Nanobody variants against a thioesterase domain-containing protein

The target is a thioesterase domain-containing protein from Methanomicrobia: MKQTSPQKGSPIRNAYPGGSRNLSQSGVKRVGYIDDIKRVGRDANPFFTMMGIVVDEFGDGQARLSMDVRPDMLNGAGWLQGGVYVALADEAIALALYTLLADNEEIATIDEHTSFIKGVNTGTVTATGRVIRKGRRVAFADGEVRSAADGTLLSRTSASFAVIAR

The starting nanobody, numbered sequentially along its chain: EVQLVESGGGLVQPGGSLRLSCAASGFTFSIFLMGWFRQAPGQEREFVAWISGSEGSTYYSDSAKGRFTISRDNAKNTVYLQMNSLKPEDTGVYFCAKNFPNSTDPSEYDSWGQGTQVTVSS

All structures and shifts in binding described here are computed predictions, not measurements.

1. Q: The binder changes Y to N at position 59 and F to H at position 100. Y59 rests on target A149 and D150, while F100 lies against target E57, Q62, A63, R64 and T128. What happens?

A: The variant ranks far worse than the start, which remains the running best. It cannot be placed reliably on the target. Smaller, more polar side chains probably sacrifice packing, though neither change is tested alone.

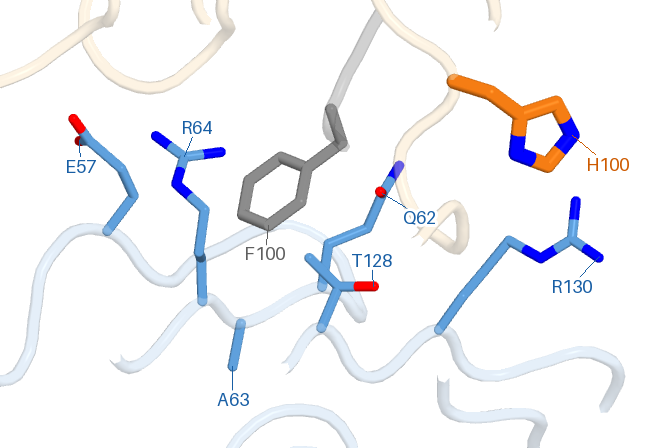
F to H at position 100, overlaid on the earlier pose, with the old side chain gray, the new one orange, and target E57, Q62, A63, R64, T128 and R130 blue. In every panel, a dashed line is a polar contact in that particular model; only those that persist from model to model count as bonds in the text.

2. Q: Binder E55, in CDR2, only grazes target E57. What follows from E to D at position 55?

A: The modelled interaction gets much weaker, and no dependable pose emerges. D keeps the charge on a shorter side chain, and the original faint contact does not explain so large a loss.

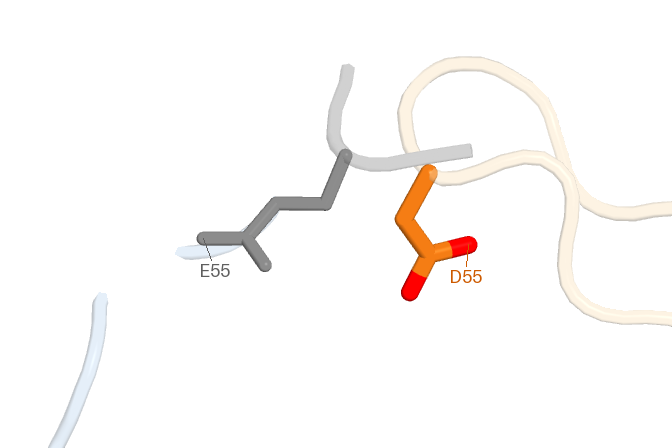
E to D at position 55, with no target residue near enough to show.

3. Q: Binder F32, in CDR1, sits against target Q62. How does F to Y at position 32 fare?

A: It ranks better and becomes the running best. Y32 hydrogen-bonds to target D60 and Q62, while binder T28 loses its bond to D60. The added hydroxyl likely suits this polar patch, with the ring preserved.

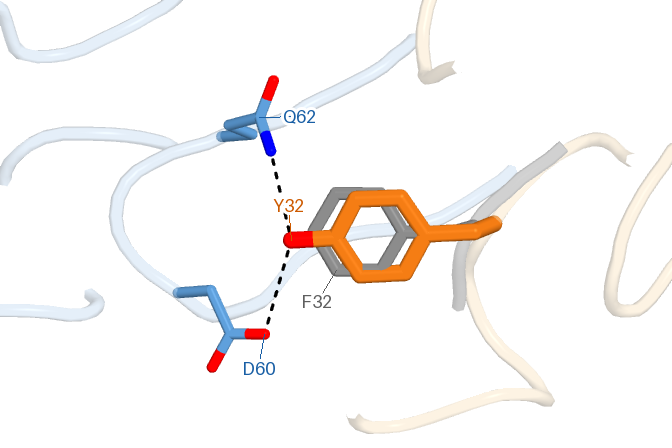
F to Y at position 32, beside target D60 and Q62.

4. Q: Binder G53 lightly brushes target E57 and R64, and binder N102 hydrogen-bonds to target T126 and the backbone of S147 and A148. What do G to R at position 53 and N to Q at position 102 do?

A: Together they are predicted to diminish binding sharply, leaving the pose uncertain. R may crowd CDR2, and the longer Q may overshoot the partners of N, but their effects are not separated here.

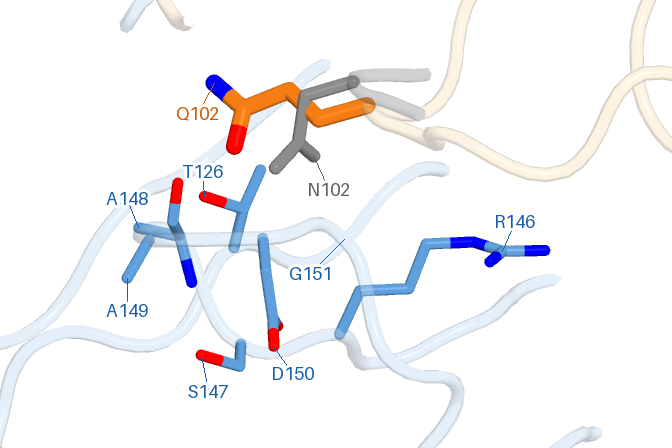
N to Q at position 102, near target T126 and R146 through G151.

5. Q: This step combines G to S at position 53 with E to G at position 55. Binder G53 skims target E57 and R64, and binder E55 sits near the similarly charged target D56. What is the result?

A: The pair ranks far worse, with no trustworthy contacts to inspect. Any relief of charge repulsion seems to be outweighed, perhaps because moving a glycine alters the shape of the CDR2 turn.

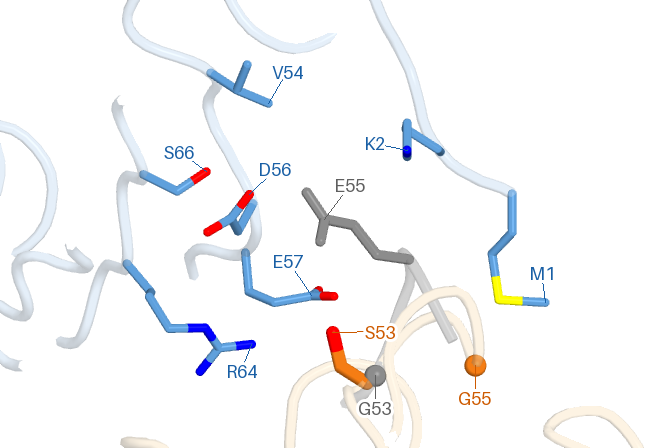
G to S at position 53 and E to G at position 55, overlaid on the earlier pose near target D56, E57 and R64.

6. Q: What about G to R at position 53 alone, where the binder's glycine just reaches target E57 and R64?

A: Predicted binding falls steeply, and the binder has no reliable placement. This change is therefore damaging without its partner from step 4. The loop may need the small size or backbone freedom of glycine.

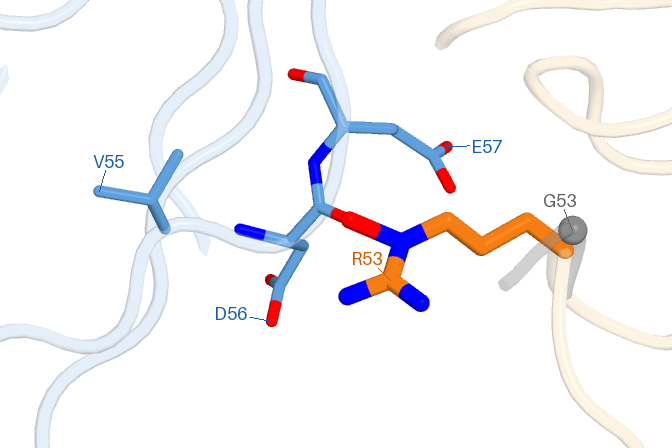
G to R at position 53, near target V55, D56 and E57.

7. Q: Binder I31 rests on target G59, and binder F100 covers target E57, Q62, A63, R64 and T128. How do I to T at position 31 and F to E at position 100 fare?

A: The modelled interaction becomes far weaker, and its geometry is unclear. Both changes remove nonpolar surface, and E100 would bring a negative charge toward target E57. Either could contribute.

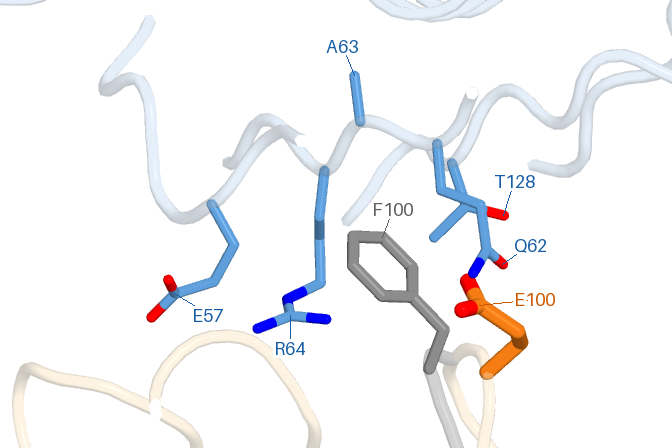
F to E at position 100, overlaid on the earlier pose among target E57, Q62, A63, R64 and T128.

8. Q: Consider G to Y at position 53 with N to Q at position 102. The binder's glycine grazes target E57 and R64, and its asparagine bonds to target T126, S147 and A148. How does this rank?

A: It ranks far below the running best, without a credible pose. A bulky ring in place of glycine could be enough to account for this, so the effect of Q102 itself remains unknown.

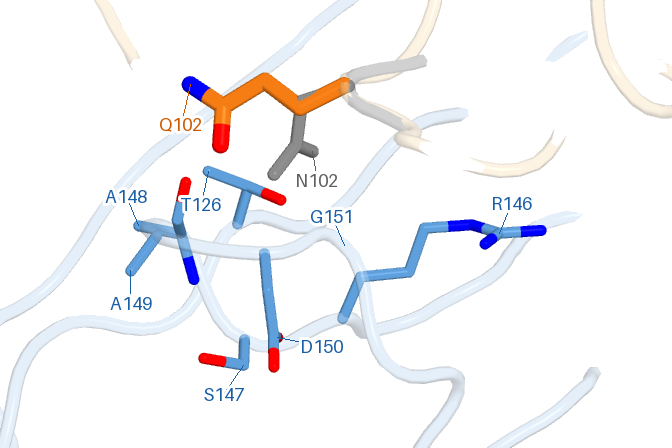
N to Q at position 102, overlaid on the earlier pose by target T126 and R146 through G151.

9. Q: Binder E108, in CDR3, forms a salt bridge with target R146. What does E to Y at position 108 do?

A: It is predicted to diminish binding greatly, and the complex cannot be modelled with confidence. Neutral tyrosine cannot replace the charge pairing, which suggests that the salt bridge is an important anchor.

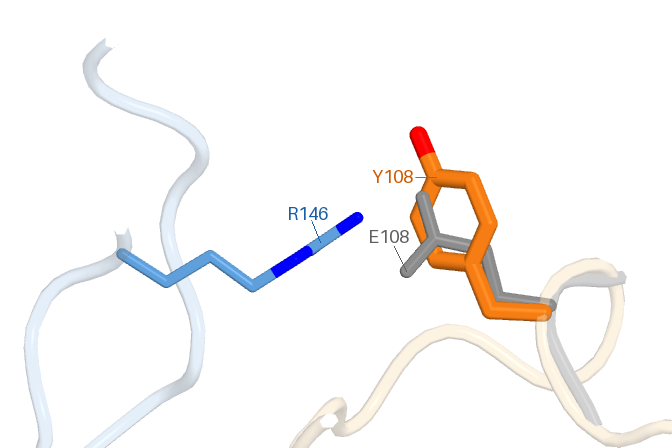
E to Y at position 108, overlaid on the earlier pose beside target R146.

10. Q: Binder G53 has marginal contact with target E57 and R64, and binder Y59 leans on target A149 and D150. What comes of G to K at position 53 with Y to F at position 59?

A: The variant ranks worse. F59 keeps the same partners and K53 lies against target E57, but binder S54 loses a hydrogen bond to E57. Binder E55 also ceases to sit near target D56. Disturbance of CDR2 is a plausible cause, though the missing hydroxyl at position 59 may matter too.

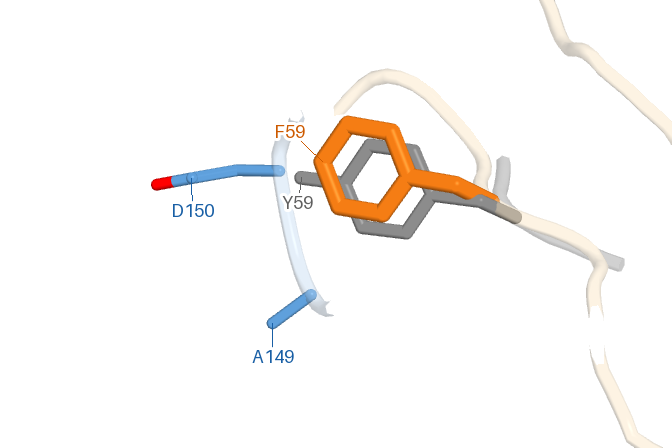
Y to F at position 59, against target A149 and D150.

11. Q: With binder G53 still just brushing target E57 and R64, what is the effect of G to S at position 53 alone?

A: The modelled interaction gets weaker. S53 gains a hydrogen bond to target E57, but neighbouring binder S54 loses both its backbone and side-chain bonds to that residue. Even a small side chain here appears to upset a better arrangement.

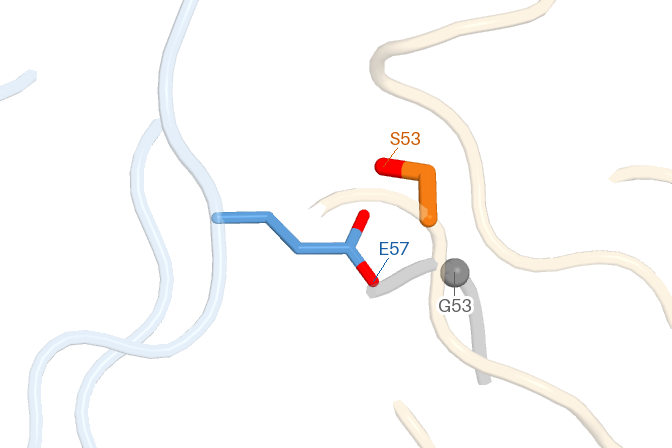
G to S at position 53, beside target E57.

12. Q: Binder E55 lies near the acidic target D56, and binder S103 scarcely meets target R146. What happens with E to N at position 55 and S to K at position 103?

A: Predicted binding drops sharply, with no convincing pose. K103 might be repelled by target R146, but a cost from N55 cannot be excluded.

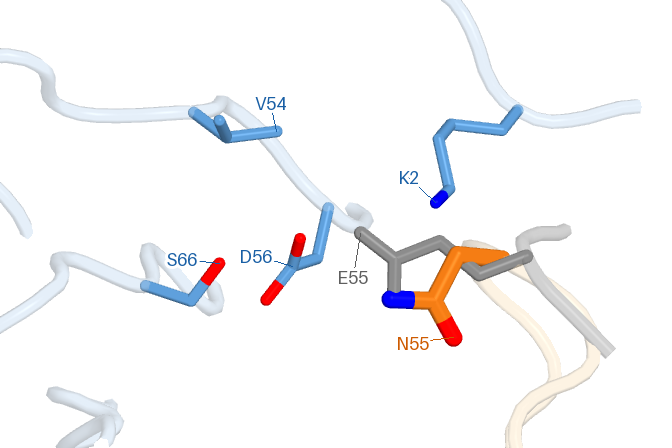
E to N at position 55, overlaid on the earlier pose near target K2, V54, D56 and S66.

13. Q: Binder Y32 hydrogen-bonds to target D60 and Q62, and binder S54 makes backbone and side-chain bonds to target E57. How do Y to W at position 32 and S to G at position 54 fare?

A: They rank worse. W32 bonds to D60 but only rests against Q62, and G54 keeps just the backbone bond to E57. Binder T28 regains its bond to D60, which apparently does not offset the losses.

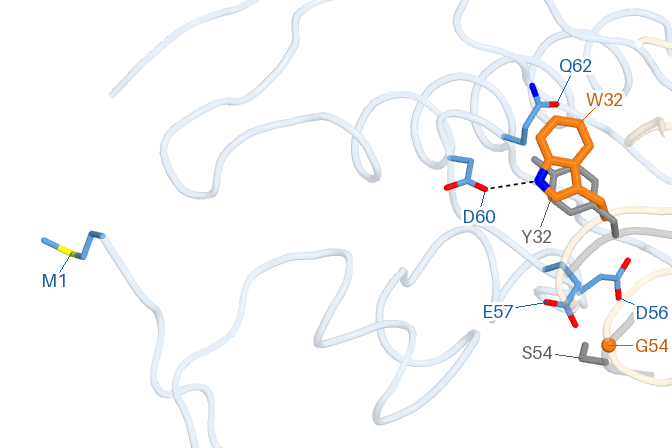
Y to W at position 32 and S to G at position 54, near target D56, E57, D60 and Q62.

14. Q: Binder N102 hydrogen-bonds to target T126 and the backbone of S147 and A148. What follows from N to Y at position 102?

A: The change is predicted to diminish binding. Y102 bonds to target R64 and lies against R64 and T126. Binder T28, W50 and P101 gain contacts, while binder Y32 loses its bond to target D60 and binder Y59 leaves target D150. The compact amide probably fits the target's backbone better than a ring does.

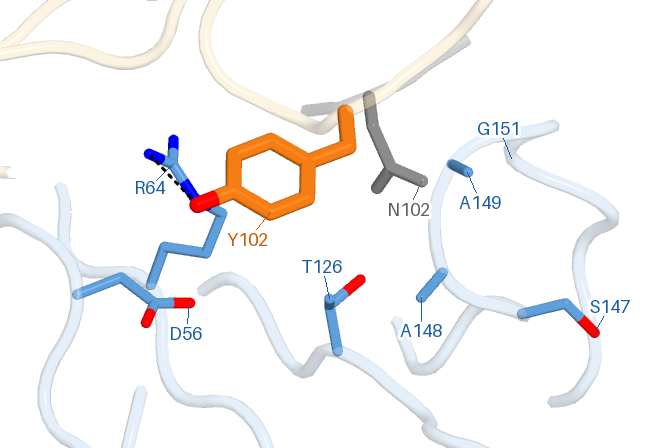
N to Y at position 102, with target R64, T126, S147 and A148 among its neighbours.

15. Q: Binder E55 is close to the like-charged target D56, and binder T104 hardly reaches target D150. What do E to G at position 55 and T to R at position 104 do?

A: The modelled interaction gets stronger, and both changes join Y32 in the running best. R104 lies along target D150 and hydrogen-bonds to its backbone, while G55 has no lasting target contact. Binder I31 picks up target F58, and binder N102 loses its bond to target A148. A long, positive side chain by an acidic loop may help, as may reduced repulsion, but the credit cannot be divided.

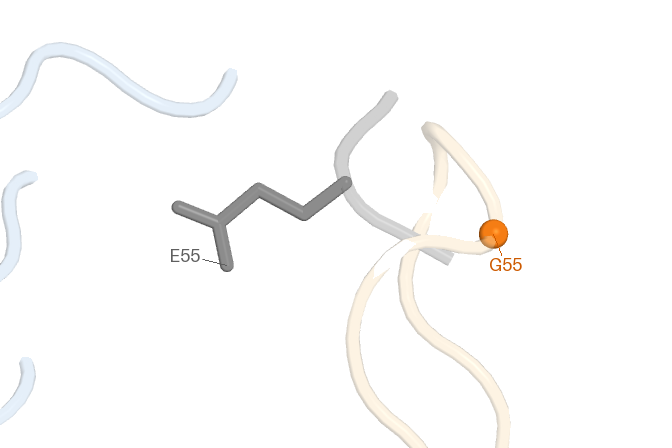
E to G at position 55, with the old binder overlaid on the new pose and no target residue close enough to show.

16. Q: Binder Y32 now hydrogen-bonds to target D60, and binder P101 skims target R64, T128, E144 and R146. How do Y to R at position 32 and P to N at position 101 rank?

A: They rank far worse. R32 only grazes target Q62. N101 bonds to target E144 and rests on R146, but binder F100 trades packing with target A63 and R64 for R130, and binder S54 loses a bond to target E57. Proline may hold CDR3 in shape, and losing the ring at position 32 may add to the cost.

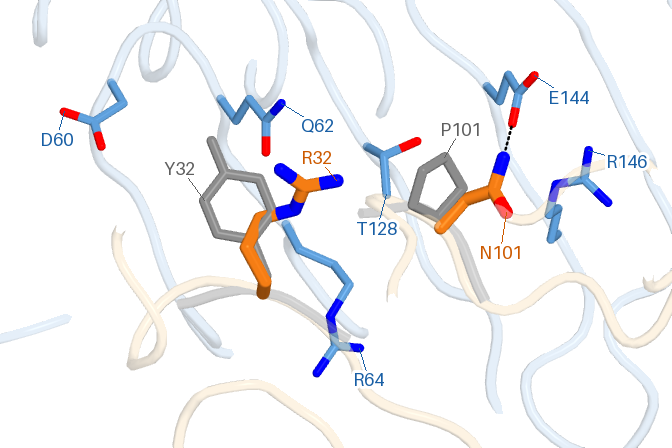
Y to R at position 32 and P to N at position 101, with target D60, Q62, R64, T128, E144 and R146.

17. Q: Binder I31 contacts target F58, G59 and D60, while binder F100 sits on target Q62, A63, R64 and T128. What results from I to Y at position 31 and F to T at position 100?

A: Binding is predicted to be much weaker, and the new contacts are uncertain. T probably cannot fill the space F occupies, although the larger Y31 could also interfere.

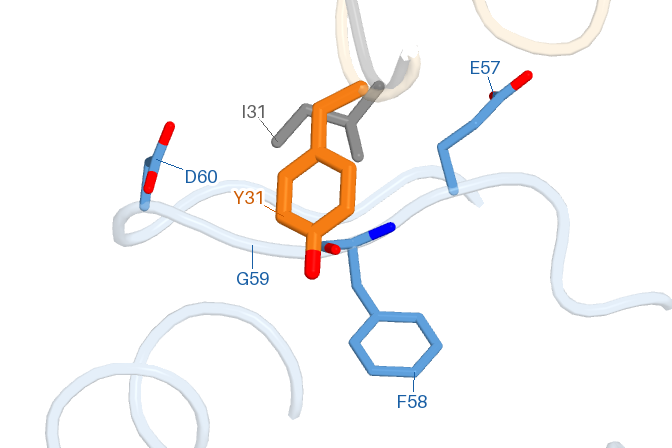
I to Y at position 31, overlaid on the earlier pose by target E57, F58, G59 and D60.

18. Q: Binder S52 makes glancing contact with target E57, to which binder S54 hydrogen-bonds. What about S to L at position 52 with S to H at position 54?

A: The pair is predicted to boost binding and is carried forward. L52 rests against target R64, and H54 keeps the backbone and side-chain bonds to E57 while also pressing against it. The gain likely comes from added packing with those bonds intact, though neither change is isolated.

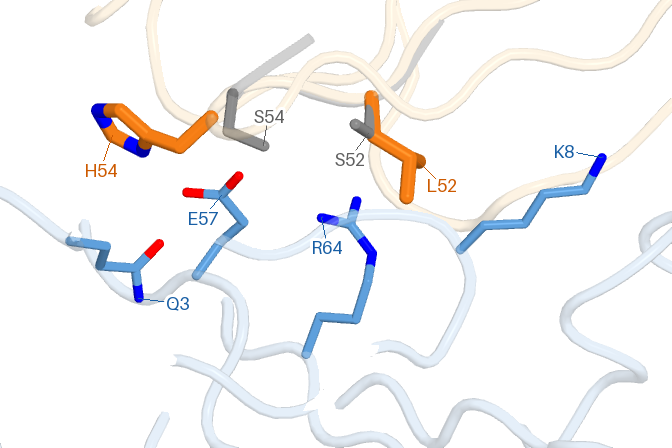
S to L at position 52 and S to H at position 54, with the old binder overlaid on the new pose near target Q3, K8, E57 and R64.

The best design overall comes from step 18: EVQLVESGGGLVQPGGSLRLSCAASGFTFSIYLMGWFRQAPGQEREFVAWILGHGGSTYYSDSAKGRFTISRDNAKNTVYLQMNSLKPEDTGVYFCAKNFPNSRDPSEYDSWGQGTQVTVSS

It carries Y32, L52, H54, G55 and R104 and ranks far better than the start, with moderate confidence in its predicted interface.

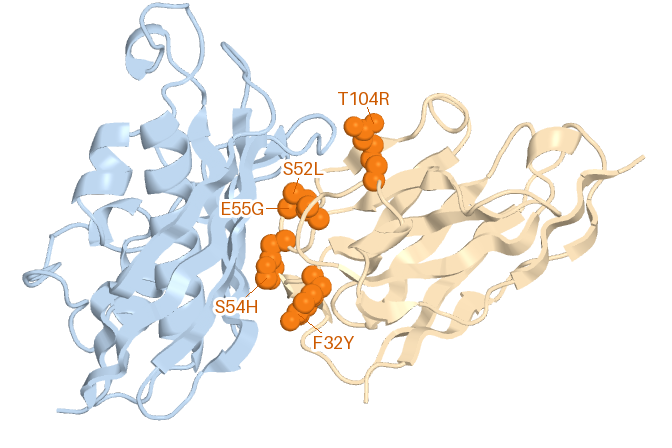
The final complex, with the target pale blue, the binder pale orange and side chains that differ from the start as orange spheres.

Against this target, the predictions favor a CDR3 that combines packing on the strands with polar contacts to the adjoining loop. Aromatic binder F100 covers target E57, Q62, A63, R64 and T128, with P101 beside it. The short amide of binder N102 bonds to target T126 and S147, long and basic R104 reaches target D150 and T152, and acidic E108 pairs with target R146.

In CDR1 they favor tyrosine at position 32, which ends up resting on target Q62, while binder T28 bonds to target D60 and nonpolar I31 covers target G59 and D60. In CDR2 they favor glycine at position 53, flanked by nonpolar L52 against target R64 and hydrogen-bonding H54 against target E57. Binder Y59 supplies a ring for target A149 and D150.

The rankings argue against adding a side chain at binder position 53, and against D55, Y102 or Y108. Replacing F100 or P101 also looks costly, though that evidence comes only from paired changes, as does the support for L52, H54, G55 and R104.